# Mutations in a minibinder against an S23 ribosomal protein from Bacteroidota

Target sequence: MSYNYSFEKMAVWQMSRVFAKKLYQVTREFPKEELFGLTSQIRRATISVSCNLAEGSARMSAKEQQRFYEIAFSSAVEVVNLLILSNDFGYLSDQSYVDLRDEIEKITWLINKLYKK

Starting binder sequence: QFSVVERLIEEFKATKDRAERLRIFEELLAEAEKVPDPSLRTQGALFSEVLKPINSIDPEFLEDFVEMFEDEIERRRRRQQ

Folding the sequences together gives this model.
Amino acid sequence: MSYNYSFEKMAVWQMSRVFAKKLYQVTREFPKEELFGLTSQIRRATISVSCNLAEGSARMSAKEQQRFYEIAFSSAVEVVNLLILSNDFGYLSDQSYVDLRDEIEKITWLINKLYKK
Amino acid sequence: QFSVVERLIEEFKATKDRAERLRIFEELLAEAEKVPDPSLRTQGALFSEVLKPINSIDPEFLEDFVEMFEDEIERRRRRQQ
Repeated sequence: MSYNYSFEKMAVWQMSRVFAKKLYQVTREFPKEELFGLTSQIRRATISVSCNLAEGSARMSAKEQQRFYEIAFSSAVEVVNLLILSNDFGYLSDQSYVDLRDEIEKITWLINKLYKK
Repeated sequence: QFSVVERLIEEFKATKDRAERLRIFEELLAEAEKVPDPSLRTQGALFSEVLKPINSIDPEFLEDFVEMFEDEIERRRRRQQ
């Protein structure tokens, strides 16, 4: 049996899913000293994006959906900030930073289009 | 050169049929992965990975991805000038 929740049909949720996998892979190389610092913070913010997109998709009122999509948006902005810091600290190669930055910018753009309905 | 990708973008915009839009978008992704511009190829590969089960994605969200291709082509043209 195949079963698709509505968020699985959302392009932006699928982008957040792919981003989260890449983000977790990249942060495995962060210094162990950051495990409960920067690593934990950026992973939390990243997961928050996909979680709030999924939760917003399950709300029946547009007002409730918008509230969750706004949280997803602010979480994605937090990821941008943490990527910048991660690159400044030398934890990301320039190529990894550019790729992840581009992907999260696309996610924020798509979330913005989504809740302006 | 972006001519094939641009033609497919115009074809997508000209049709309202959902099945035809899906077919055109699948072709758009395939052609984007072939262009010489590495930024557009990377974008095409990313969207192909994200949208692997393309038939499960609500077609209304495909318009946003088409807009992203247009924006990227415009940015590349400005750099060439």

Every structure and binding effect described here is computed, and none has been measured.

## E60D

What happens when binder E60, which only grazes target K117, is shortened to aspartate?

The mutant ranks about level with the starting design and is set aside. D60 has no lasting contact with the target, so the glutamate probably contributed little.

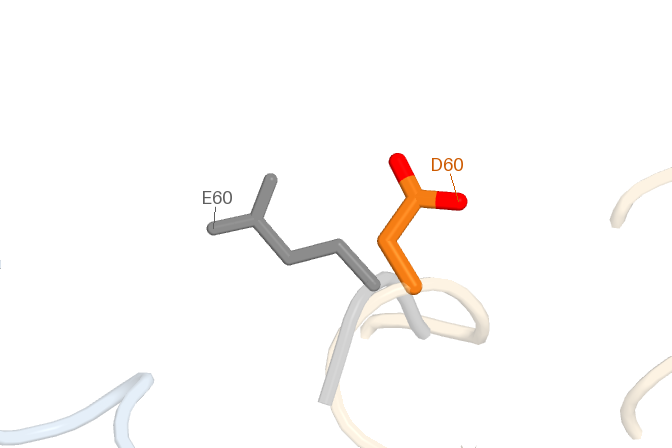
E60D, with the old binder laid onto the new pose, the old side chain gray and the new one orange; target residues, blue in these close-ups, are too distant to be drawn. Here and below, any dashes link polar atoms that lie close in one sampled model; a bond that most other predictions lack is treated as absent in the text.

## L46K/E49K/D58I

Binder L46 rests on target M15 and E103, E49 lies against target V18, and D58 forms a backbone hydrogen bond with target K9. How do two lysines and an isoleucine fare instead?

They rank far worse than the start. No reliable pose emerges, so the new contacts are unknown. Positive charges may be unwelcome beside the target's nonpolar M15 and V18, but no mutation can be singled out.

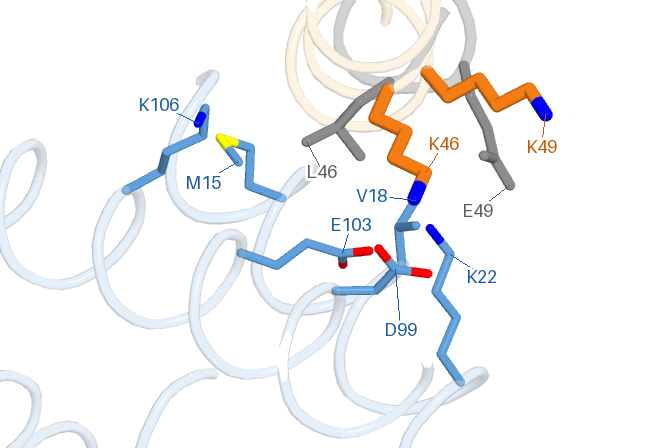
L46K and E49K, laid onto the earlier design's pose, with target M15, V18, K22, D99, E103 and K106.

## T42R

Binder T42, in helix 3, makes no stable contact with the target. What does an arginine do here?

The predicted effect is positive, and this mutant becomes the best design so far. R42 just reaches target D99, and elsewhere binder E49 gains a salt bridge with target K22. The long, positive side chain plausibly benefits from the nearby acid, even with little direct contact.

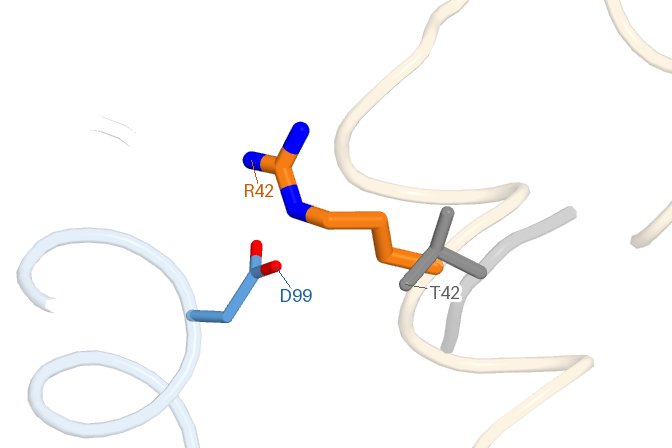
T42R beside target D99.

## L46F/E49F/F65L

Binder L46 sits on target M15, E103 and K106, E49 touches V18 and pairs with K22, and F65 covers A11 and M15. What follows from phenylalanines at the first two positions and leucine at the third?

The ranking hardly moves, and the best design so far stays. F46 keeps the same partners, F49 holds target V18 without the salt bridge, and L65 meets target A11 and L110. These sites seem to accept other sizeable nonpolar groups, though gains and losses could be cancelling.

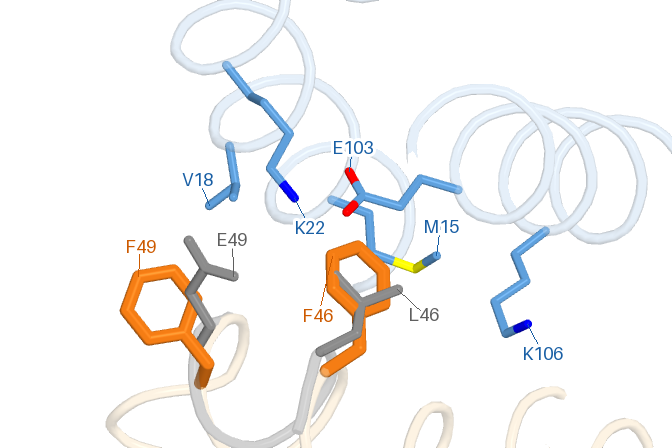
L46F and E49F with target M15, V18, K22, E103 and K106.

## R42G/Q43Y/V50L

In binder helix 3, R42 brushes target D99, Q43 hydrogen-bonds to and rests on target K106, and V50 nestles among target Q14, M15 and V18. How does replacing all three turn out?

The mutant underperforms badly in silico and has no dependable pose. Glycine gives up the charge and may loosen the helix, while tyrosine or leucine could crowd the interface. Their shares cannot be separated.

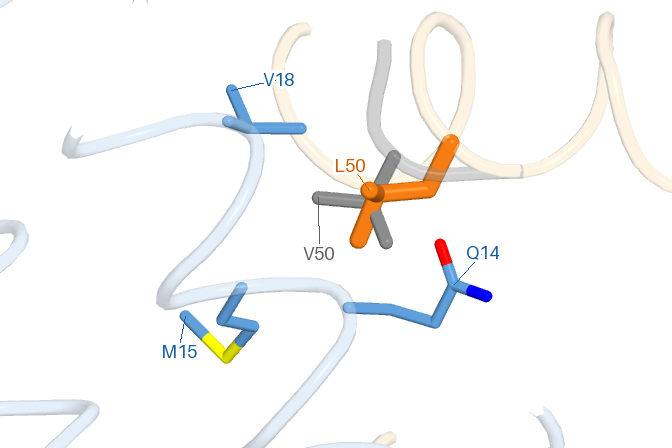
V50L with target Q14, M15 and V18.

## I57T

Does it matter if binder I57, a loop residue with no persistent target contact in the best design so far, becomes threonine?

The predicted effect is neutral, and the mutation is not kept. T57 also stays clear of the target, which probably explains the indifference.

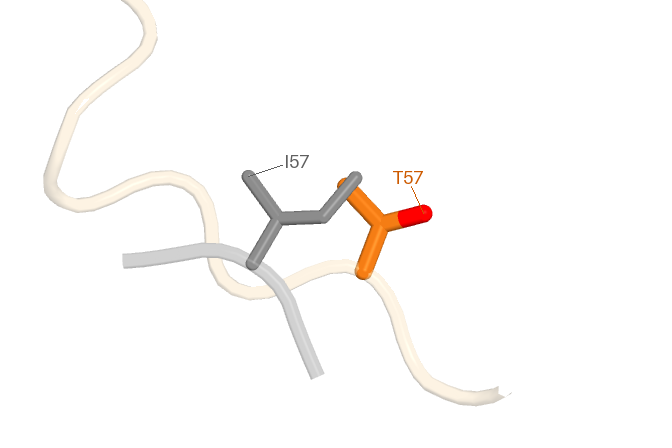
I57T, with the old binder laid onto the new pose and no target residue near enough to draw.

## L46I/P53S/F61W

Binder L46 contacts target M15, E103 and K106, P53 skims R17, and F61 lies over K9, M10, A11 and Q14. What comes of isoleucine, serine and tryptophan in their places?

This combination ranks worse than the best design so far. I46 retains only target E103, and S53 makes a backbone hydrogen bond to target R17. W61 bonds to the backbone of target K9 and rests on K9 and A11. The new bonds may not repay the lost packing on the target's methionines.

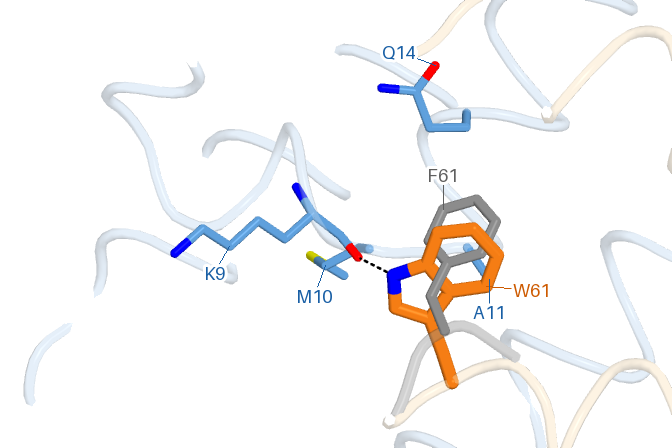
F61W with target K9, M10, A11 and Q14.

## Q43D/F61Y/E67P

Binder Q43 hydrogen-bonds to target K106, F61 covers target K9, M10, A11 and Q14, and E67 forms a salt bridge with target K113. How does the design respond to aspartate, tyrosine and proline there?

The predicted effect is strongly negative, and the pose is too uncertain to read. Proline is a natural suspect because it interrupts backbone hydrogen bonding in binder helix 4, but the other mutations may contribute.

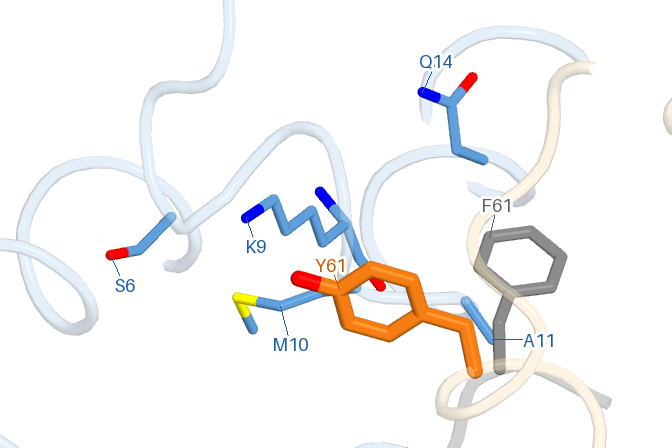
F61Y, laid onto the earlier design's pose, with target S6, K9, M10, A11 and Q14.

## R42Q

What if binder R42, in faint contact with target D99, becomes glutamine?

The mutant underperforms the best design so far in silico, although Q42 hydrogen-bonds to target D99. Neutral threonine and glutamine both trail arginine, which suggests that positive charge matters more here than a hydrogen bond.

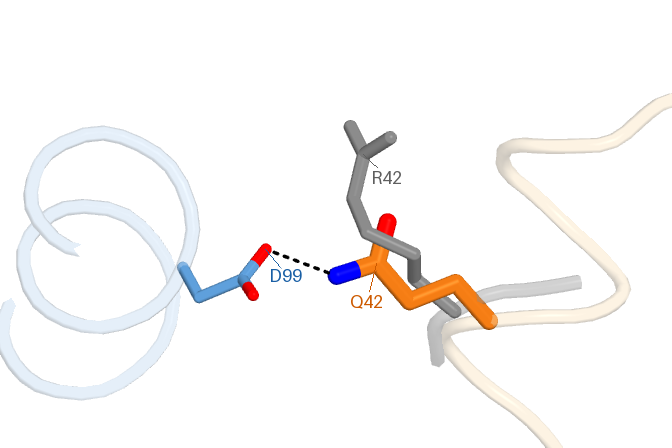
R42Q beside target D99.

## F61E/D64L/M68L

In binder helix 4, F61 contacts target K9, M10, A11 and Q14, D64 touches L110 and pairs with K113, and M68 lies on K106, W109 and L110. What do a glutamate and two leucines make of this surface?

The mutant outperforms by a wide margin in silico and becomes the best design so far, carrying R42 with it. E61 hydrogen-bonds to the backbone of target A11 and V12 while resting against M10, A11 and L114. L64 spreads over target W109, L110, K113 and L114, and L68 keeps K106 and W109.

The carboxylate probably satisfies free backbone NH groups at the start of a target helix, while L64 suits a largely nonpolar patch better than aspartate does. The gain belongs to the set as a whole, and it comes even though binder E49, D64 and E67 no longer supply salt bridges.

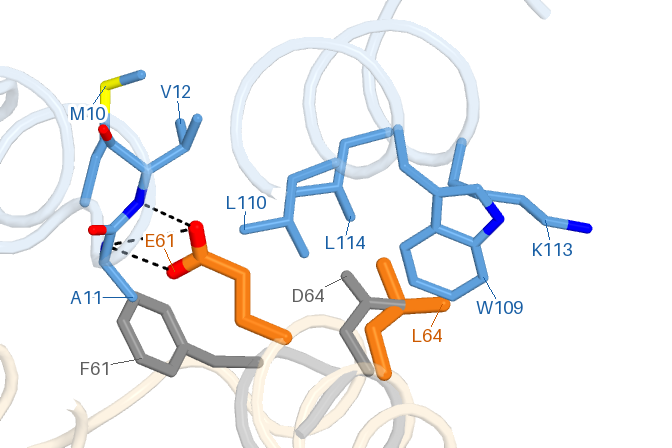
F61E and D64L, with the old binder laid onto the new pose, among target M10, A11, V12, W109, L110, K113 and L114.

## L46A/E49V/F65M

Binder L46 now rests on target E103, E49 on target V18, and F65 on target A11, M15 and L110. How do alanine, valine and methionine compare?

They rank far worse than the best design so far. A46 loses touch with the target, V49 scarcely reaches V18, and M65 keeps only A11. Binder V50 also slips off target V18. Thinner packing across the interface is the likely cause.

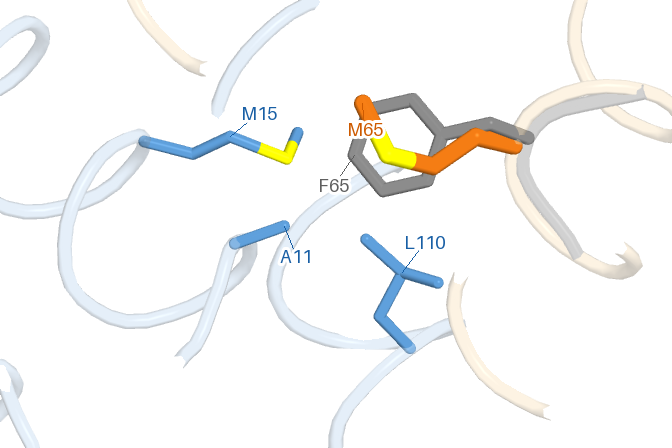
F65M with target A11, M15 and L110.

## V50S

What is the effect of serine at binder V50, which sits among target Q14, M15 and V18?

The predicted effect is negative. S50 retains only target M15, and binder P53 and I54 lose contacts too. A small polar group probably fills this mostly nonpolar site less well than valine.

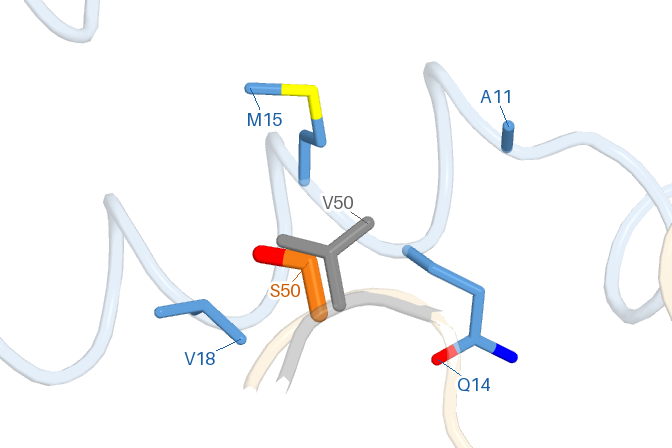
V50S with target A11, Q14, M15 and V18.

## E49V/S56E/I57T

Binder E49 lies against target V18, while in the loop S56 has no regular partner and I57 grazes target A11. Where do valine, glutamate and threonine leave the design?

It underperforms heavily in silico. V49 only brushes target V18, E56 only brushes target K9, and T57 makes no lasting contact. I57T was neutral in an earlier design, so suspicion leans toward the other mutations, and E49V again accompanies binder V50 leaving target V18.

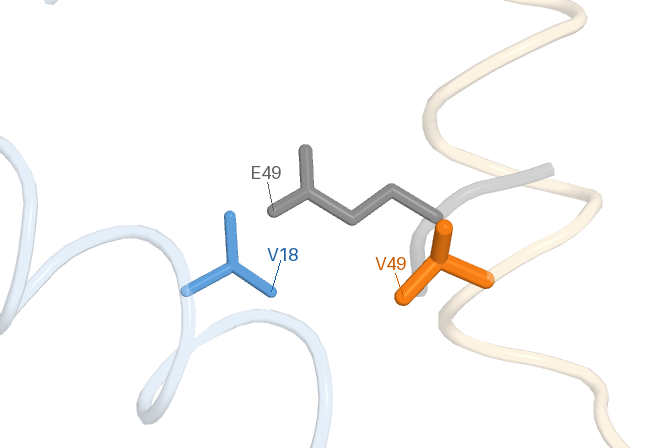
E49V beside target V18.

## P53N

Binder P53 leans on target Q14 from the loop. How does asparagine do in its place?

The mutant ranks worse. N53 still touches target Q14, so the local contact does not explain this. Proline's rigidity may help position nearby residues, since binder V50 shifts from target V18 to A11.

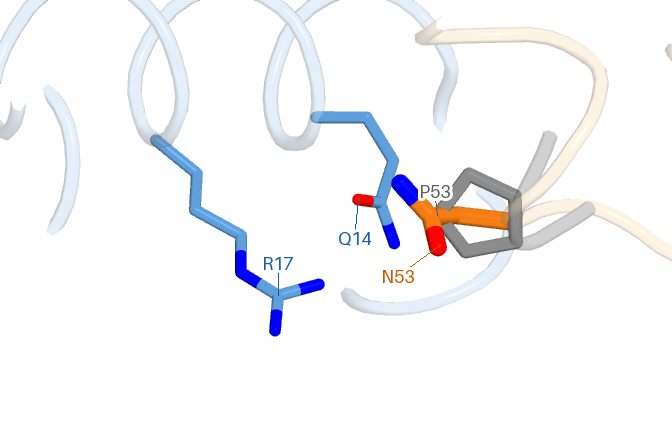
P53N with target Q14 and R17.

## K34A/L46A/S56E

Binder K34 and S56 have no steady target partners, and L46 contacts target E103. What happens with alanines at 34 and 46 and glutamate at 56?

The predicted effect is large and negative. None of the new side chains holds a target contact, and binder R42 and Q43 lose their hold on target D99 and K106, respectively. Removing the leucine may unsettle this part of helix 3, though L46A is never tested alone.

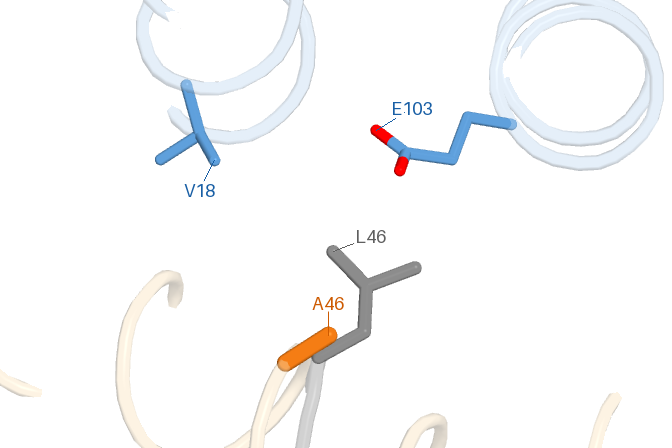
L46A with target V18 and E103.

## Q43T

Binder Q43 lies along target K106. What changes with threonine?

In silico, the mutant underperforms. T43 hardly reaches target K106, and a new salt bridge from binder E72 to that lysine does not make up the difference. Glutamine's length probably matters.

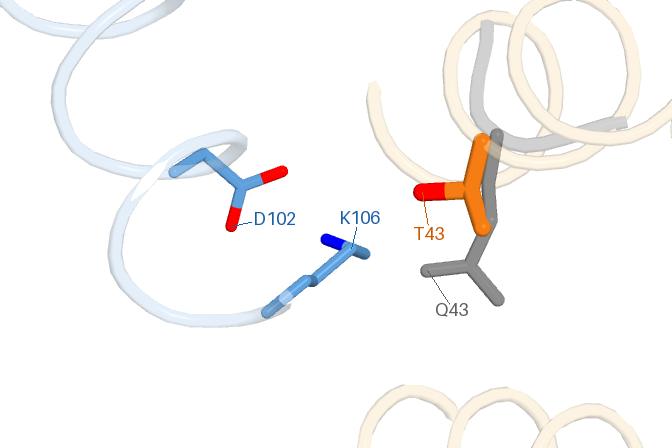
Q43T with target D102 and K106.

## E33A

What does alanine do at binder E33, a helix 2 residue without a stable target contact?

The ranking is essentially unchanged, and the mutation is left behind. A33 does not engage the target either, so this side chain appears dispensable.

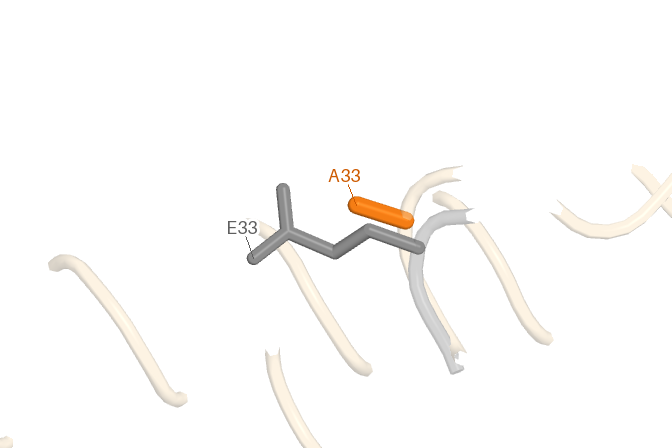
E33A, with no target residue close enough to draw.

## E49V

Binder E49 rests on target V18. What does valine do with no other mutation alongside?

It ranks far worse than the best design so far. V49 only skims target V18, and binder V50, P53 and I54 lose contacts with target V18, Q14 and K9, respectively. This mutation could therefore account for much of the decline in both earlier mutants containing it.

Phenylalanine kept the V18 contact and was tolerated in an earlier combination, so the problem seems to be valine's short reach or poor fit in a helix, more than the missing charge.

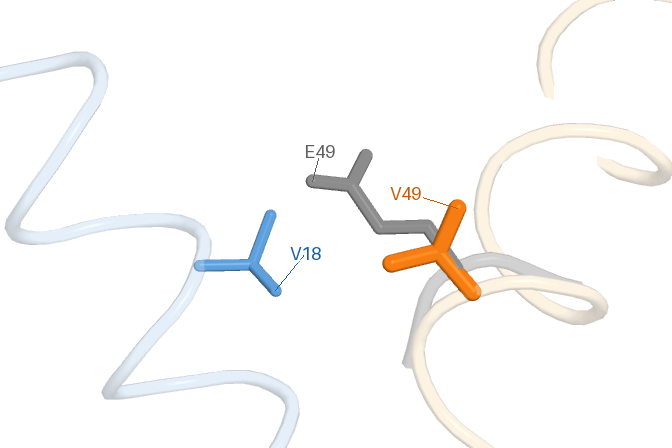
E49V beside target V18.

## The final design

The best design overall carries T42R/F61E/D64L/M68L. It ranks far better than the start, and its interface is predicted with confidence.

Final binder sequence: QFSVVERLIEEFKATKDRAERLRIFEELLAEAEKVPDPSLRRQGALFSEVLKPINSIDPEELELFVELFEDEIERRRRRQQ

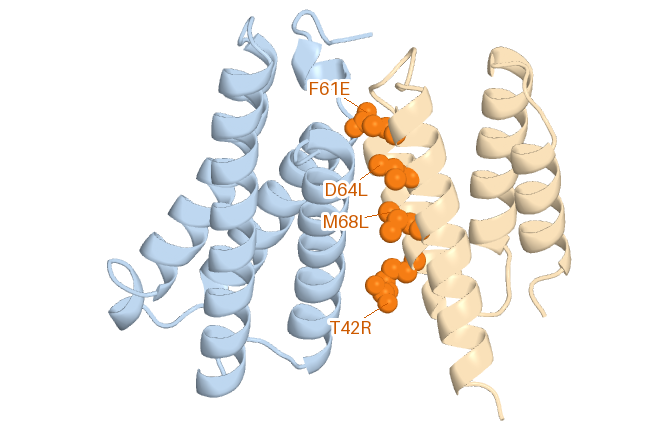
The final complex, with the target pale blue, the binder pale orange and side chains that differ from the start as orange spheres.

## What does this target want from a binder?

The predictions favor broad packing from binder helices 3 and 4, with well-placed polar anchors. In helix 3, they favor arginine at 42, which finally forms a salt bridge with target D99, and a long glutamine at 43 against target K106. Binder L46 rests on target E103, and F47 on target M15 and K106. Position 49 appears to need enough length to reach target V18, and position 50 a nonpolar group such as valine among target Q14, M15 and V18. In the loop, proline is preferred at 53.

In helix 4, the favored set is glutamate at 61, bonding to the backbone of target A11 and V12, with leucines at 64 and 68 over the target surface around W109. Binder F65 covers target A11, M15 and L110.

The predictions disfavor neutral residues at binder position 42 and shorter side chains at 43, 49 and 50. Alanine at 46, lysines at 46 and 49, and proline within helix 4 also look risky, though that evidence comes only from combined mutations. The substitutions tried alone at 33, 57 and 60 make little predicted difference.